User: What chemical problem does this site on CowN, the N(2)-fixation sustaining protein of Cereibacter sphaeroides, pose for an antibody Fv?

The target sequence is: MNDQTPDRYVTFLGLDCDAKADRLMDMLAVRIQEDDSRWVGYFRQKLAEKERMATDNLHFVGSQINSLYSYFEELEDADALDLLWHLEHNCC

The starting design is: VH: QVQLQESGPGLVKPSQTLSLTCSFSGFSLDSFSVRVGWIRQPSGKGLEWLAYIRHADGKVYNPSLKSRLTISKDTSKNQVSLKITSVTAADTAVYFCARTKKESLGYWGQGTLVTVSS VL: DIQMTQSTSSLSASVGDRVTITCRASQRVGFLLAWYQQKPGKAVKLLIYYTDDLDSGVPSRFSGSGSGTDYTLTISSLQQEDFATYFCQQSIENPVTFGQGTKLEIK

Expert: The site is mostly helical and mixes aromatic rings with acidic, basic and neutral polar side chains. A binder has to cover the rings while giving the polar groups partners that make up for the water they lose. All structures and binding effects here are predicted by computation, with none measured at the bench. Residues are numbered sequentially along each chain, not by an antibody scheme.

User: In which direction does heavy-chain F32I shift affinity for the target?

Expert: Downward; predicted affinity drops below that of the start. In CDR-H1, F32 rests against target Y69, L81, D82 and W85. The isoleucine variant cannot be placed reliably, so it is only an inference that the smaller side chain covers this patch less well in the starting arrangement.

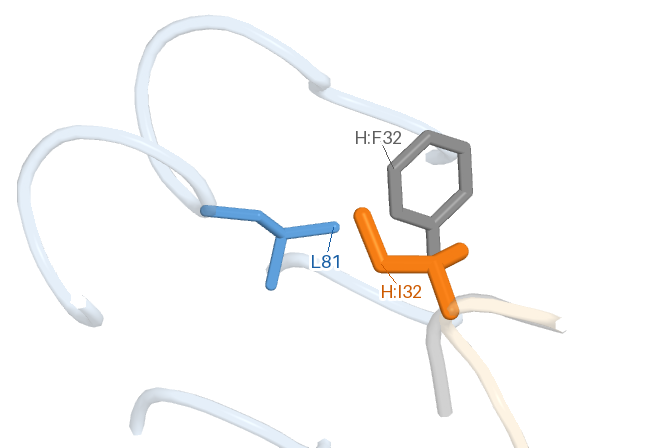
Heavy-chain F32I is shown near target L81, with the old binder laid onto the new pose, the old side chain gray, the new one orange and target residues blue. In every panel, a dashed line is a polar contact in that particular model; the text follows the consensus of the predictions, so the two can differ.

User: How does heavy-chain A56D alter the interaction?

Expert: The modelled interaction is greatly diminished. A56, in CDR-H2, lies against target W85 and E88. The variant has no dependable pose, but a carboxylate here would plausibly be repelled by E88.

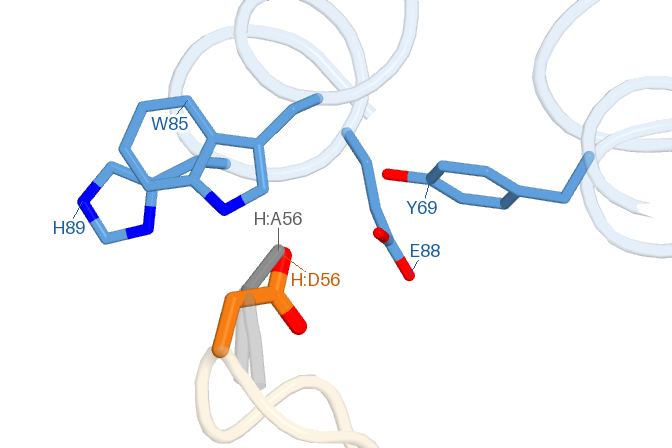
Heavy-chain A56D is shown with target Y69, W85, E88 and H89.

User: Does heavy-chain A56H give better affinity than the best design so far?

Expert: No, predicted affinity is about equal. Histidine keeps alanine's contact with target W85, hydrogen bonds to Y69 and E88, and reaches H89. Meanwhile, heavy-chain K102 loses its salt bridge to target E74, so gains and losses may cancel.

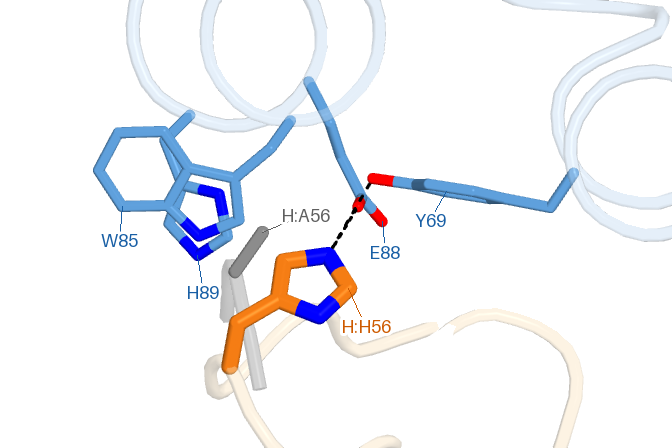
Heavy-chain A56H is shown with target Y69, W85, E88 and H89.

User: Which way does heavy-chain R54N move affinity?

Expert: Sharply downward, by prediction. R54 in CDR-H2 hydrogen bonds to target N66, leans on Y69 and forms a salt bridge with E88. No trustworthy pose emerges with asparagine, which has no charge and probably lacks the reach to span these partners.

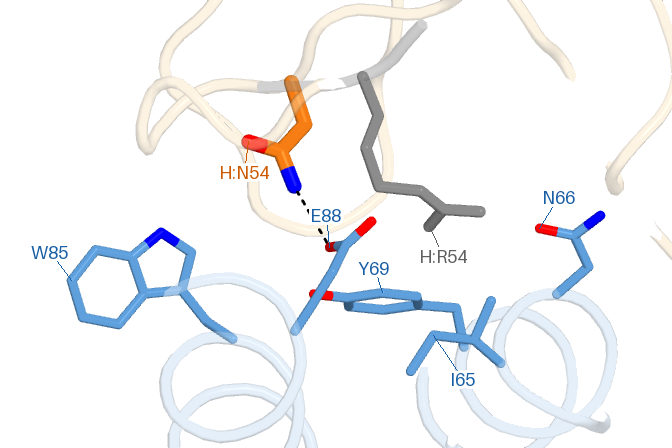
Heavy-chain R54N is shown with target N66, Y69, W85 and E88.

User: What does light-chain T51Y do to the interaction?

Expert: It is predicted to weaken it severely. T51 in CDR-L2 only grazes target R38, and the variant's placement is uncertain, so the contacts do not explain the loss. The bulky ring might disturb its light-chain neighbours Y50 and D52, which both engage R38.

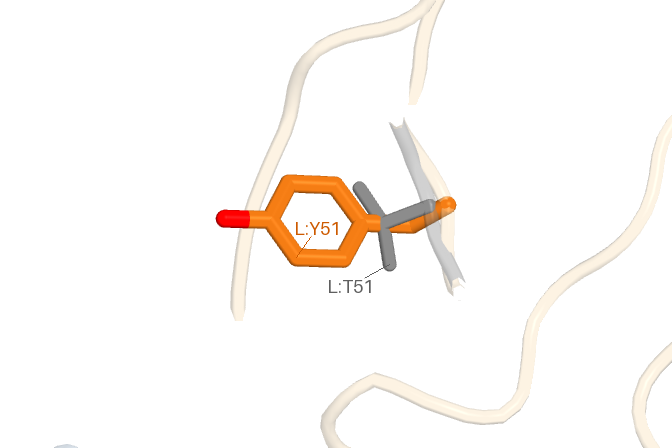
Light-chain T51Y is shown with the old binder laid onto the new pose.

User: Does heavy-chain F32P/A56K improve on the best design so far?

Expert: No, computed affinity is much the same. The binder shifts, with proline touching target A78 and L81 in place of phenylalanine's broader patch. Lysine keeps the contact with target W85 and adds a salt bridge to D82. One edit may offset the other, but their effects cannot be separated.

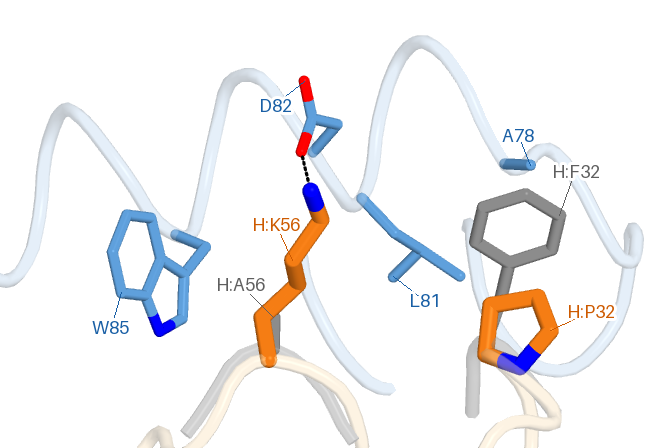
Heavy-chain F32P/A56K is shown with target A78, L81, D82 and W85, with the old binder laid onto the new pose.

User: In which direction does heavy-chain K102A shift affinity?

Expert: Neither; predicted affinity is essentially unchanged. This CDR-H3 position gives up its salt bridge to target E74, and alanine finds no lasting partner. The bridge may be worth little, or new hydrogen bonds, such as one from light-chain R28 to target Q45, may compensate.

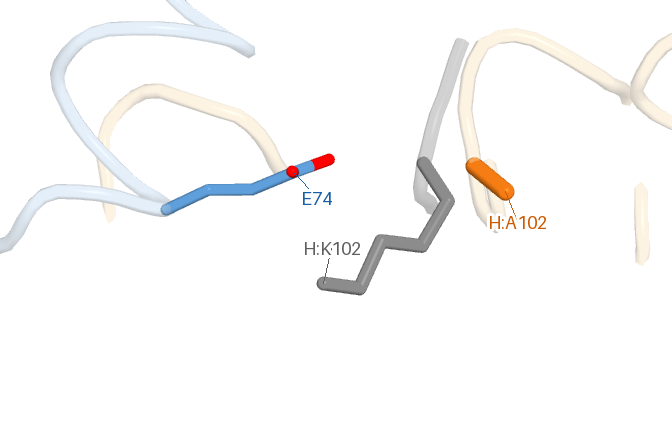
Heavy-chain K102A is shown with target E74.

User: How does heavy-chain E103A alter the interaction?

Expert: The predicted interaction is greatly enhanced, making this the best design so far. E103 in CDR-H3 presses against target N66 and S70 and hydrogen bonds to the latter, whereas alanine just brushes S70. The binder shifts, and heavy-chain R35 gains a hydrogen bond to target S70 and contact with E73. Heavy-chain F32 leaves target Y69 and W85 and picks up A78. Glutamate's bulk, or the cost of burying its charge, may have outweighed its hydrogen bond.

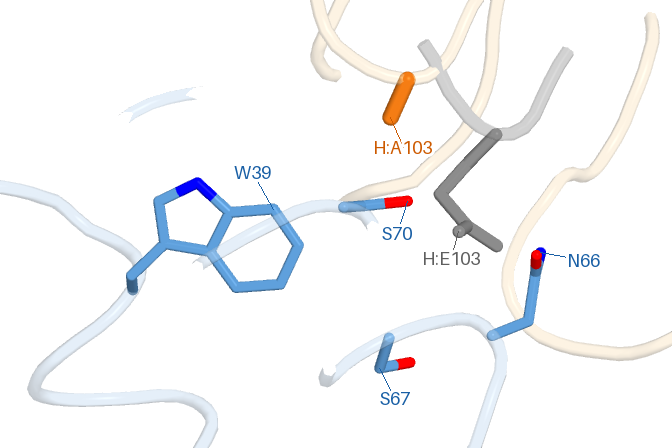
Heavy-chain E103A is shown with target W39, N66, S67 and S70.

User: With E103A carried forward, does heavy-chain F32I/light-chain D53E give better affinity?

Expert: Yes, predicted affinity is better, and both edits are kept. Isoleucine retains phenylalanine's contacts with target A78 and L81 and adds E76. In CDR-L2, either acid at position 53 only skims target R38. Isoleucine may suit the shifted pose better than the starting one, but neither edit can be credited alone.

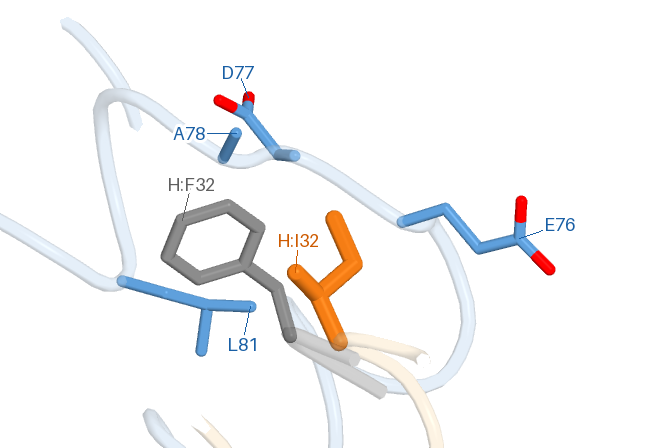
Heavy-chain F32I is shown with target E76, D77, A78 and L81.

User: Which way does heavy-chain R35E move affinity?

Expert: Downward; affinity is expected to fall steeply. R35 in CDR-H1 hydrogen bonds to target N66 and S70 and pairs with the charge of E73. The variant cannot be positioned with confidence, but reversing the charge presumably turns that attraction into repulsion.

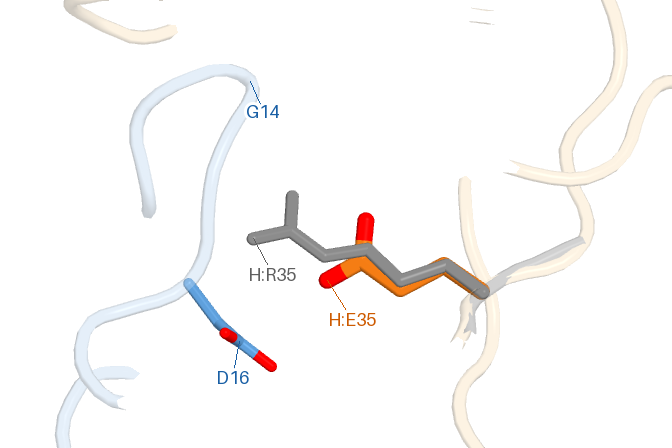
Heavy-chain R35E is shown with target G14 and D16, with the old binder laid onto the new pose.

User: How does heavy-chain R35K change the interaction?

Expert: The computed interaction is greatly diminished. Lysine preserves the salt bridge with target E73 but loses the hydrogen bonds to N66 and S70. Positive charge alone therefore seems insufficient: arginine's flat, branched guanidinium group can serve several partners spread across the helix.

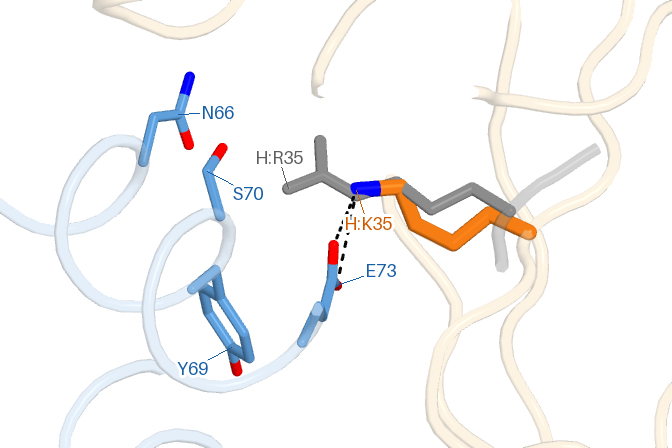
Heavy-chain R35K is shown with target N66, Y69, S70 and E73.

User: Does heavy-chain I32N/S33N bind better than the best design so far?

Expert: No, modelled affinity is about equal. Heavy-chain N32 still touches target E76 and L81 but loses A78. Heavy-chain N33 keeps serine's contact with target E76, adds a hydrogen bond to it and reaches E73. This end of the interface appears to tolerate polar side chains.

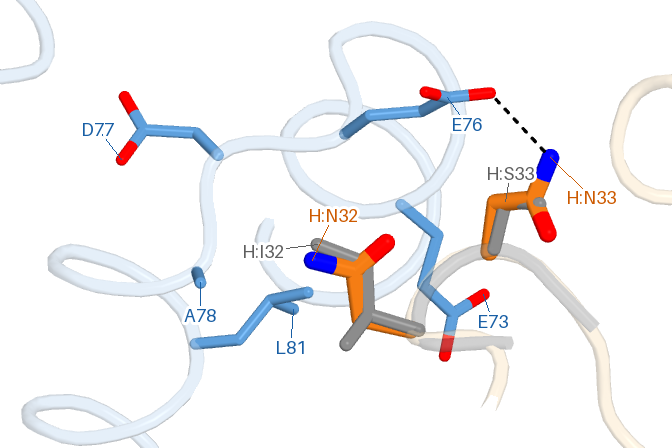
Heavy-chain I32N/S33N is shown with target E73, E76, D77, A78 and L81.

User: In which direction does light-chain D52E shift affinity?

Expert: Downward; predicted affinity drops. Glutamate keeps aspartate's salt bridge with target R38 and also packs against it. However, light-chain Y50 loses its packing with target W39, as does heavy-chain K102 with target E74. The extra methylene may nudge nearby groups out of position.

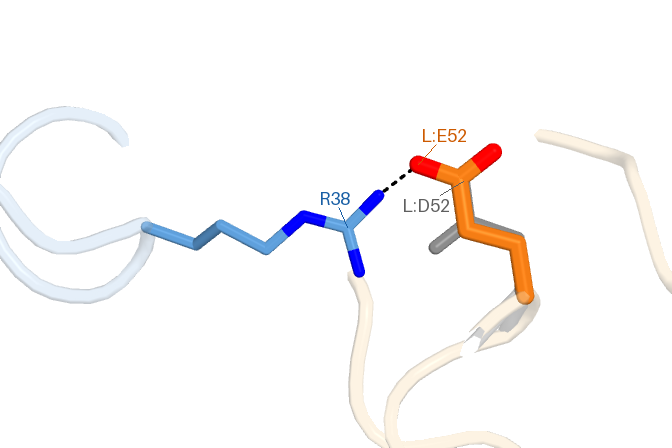
Light-chain D52E is shown with target R38.

User: What does light-chain V96F do to the interaction?

Expert: It leaves the predicted strength about the same. Valine in CDR-L3 has no consistent target contact, while phenylalanine reaches target N66. Heavy-chain R35 and light-chain S91 both lose hydrogen bonds to that residue, suggesting an even trade of polar contacts for packing.

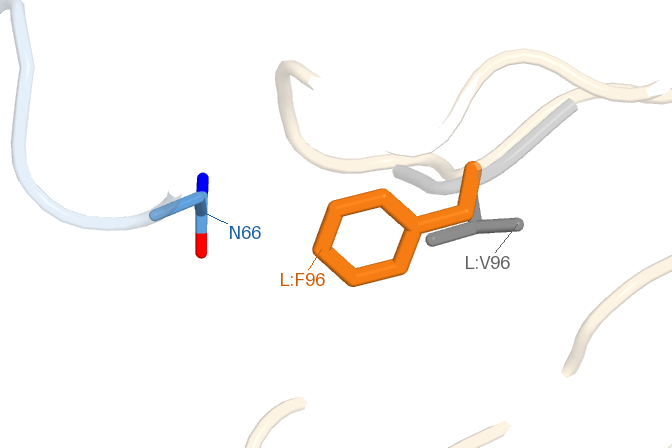
Light-chain V96F is shown with target N66.

User: Does heavy-chain A56V/A103L give better affinity than the best design so far?

Expert: No, predicted affinity is far poorer. Valine meets target W85, which A56 no longer holds steadily, and leucine presses on target N66 and S70, where alanine makes scant contact. Heavy-chain I32, however, loses target E76, A78 and L81. Renewed bulk at heavy-chain 103 may displace the binder, in keeping with E103A, though valine could share the blame.

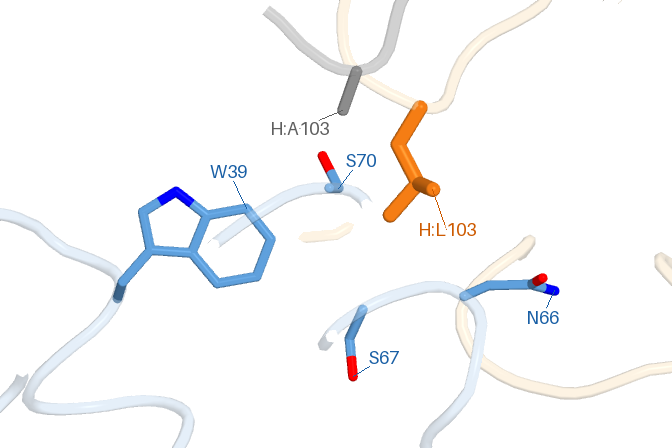
Heavy-chain A103L is shown with target W39, N66, S67 and S70.

User: Which way does light-chain G30D move affinity?

Expert: Upward; predicted affinity rises, and the edit joins the best design so far. Glycine in CDR-L1 has no stable partner, whereas aspartate lies against target Y42 and forms a salt bridge with K46. The gain probably comes from matching that positive charge without giving up other contacts.

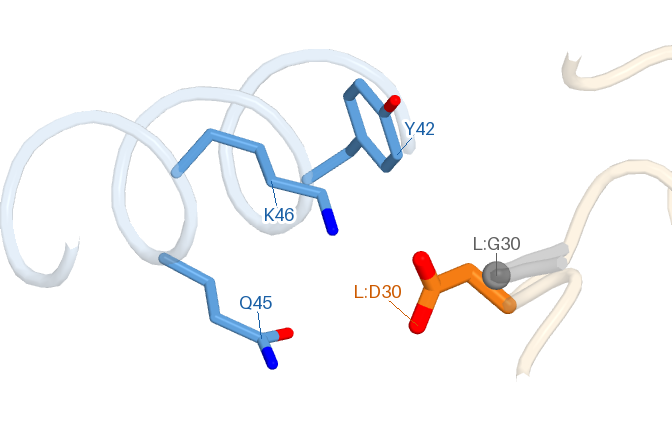
Light-chain G30D is shown with target Y42, Q45 and K46.

User: How does heavy-chain R35E/light-chain I92V alter the interaction?

Expert: The modelled interaction is diminished. Glutamate forfeits arginine's hydrogen bonds and salt bridge and sits close to the like charge of target E73. In CDR-L3, I92 touches target Y42 and makes a backbone hydrogen bond with S67, while valine only grazes them. Either edit could contribute, though R35E is already unfavorable alone.

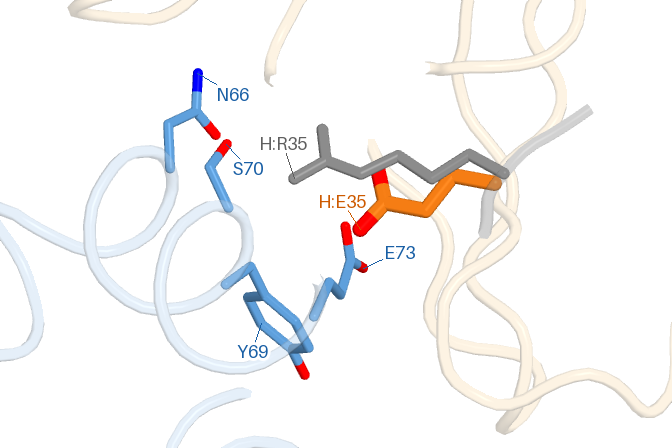
Heavy-chain R35E is shown with target N66, Y69, S70 and E73.

User: Which design is best overall?

Expert: It carries heavy-chain F32I/E103A and light-chain G30D/D53E. It is predicted to bind far better than the start, and its interface is modelled with confidence.

Its sequence is: VH: QVQLQESGPGLVKPSQTLSLTCSFSGFSLDSISVRVGWIRQPSGKGLEWLAYIRHADGKVYNPSLKSRLTISKDTSKNQVSLKITSVTAADTAVYFCARTKKASLGYWGQGTLVTVSS VL: DIQMTQSTSSLSASVGDRVTITCRASQRVDFLLAWYQQKPGKAVKLLIYYTDELDSGVPSRFSGSGSGTDYTLTISSLQQEDFATYFCQQSIENPVTFGQGTKLEIK

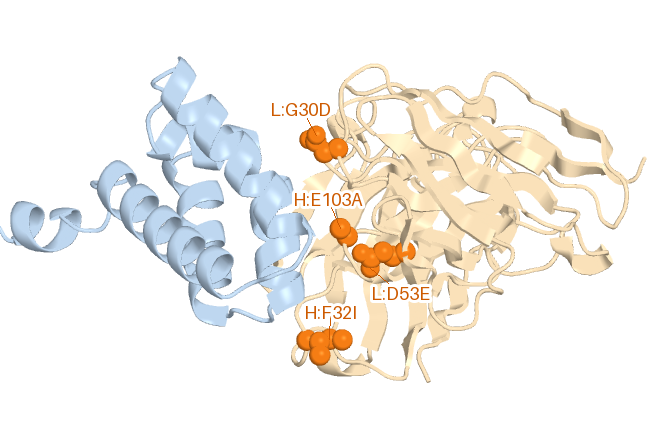
The whole final complex is shown with the target pale blue, the binder pale orange and the side chains that differ from the start as orange spheres.

User: What does this target want from a binder?

Expert: The predictions favor arginine at heavy-chain 35, spanning target N66, S70 and E73, and at heavy-chain 54, meeting target Y69 and E88. They also favor a small, neutral residue at heavy-chain 103. Heavy-chain 102 seems more forgiving, and the preference at heavy-chain 32 appears to depend on the pose and accompanying edits.

In the best model, the aromatic and aliphatic light-chain residues F31, L32, Y50 and I92 cover target W39 and Y42. Around them, light-chain acids meet positive charges: D30 pairs with target K46, and D52 and E53 with target R38.

The predictions argue against acids at heavy-chain 35 or 56, lysine at heavy-chain 35, asparagine at heavy-chain 54 and probably bulk at heavy-chain 103. They also disfavor tyrosine at light-chain 51 and the longer acid at light-chain 52. Throughout, they favor weighing each new contact against those it displaces.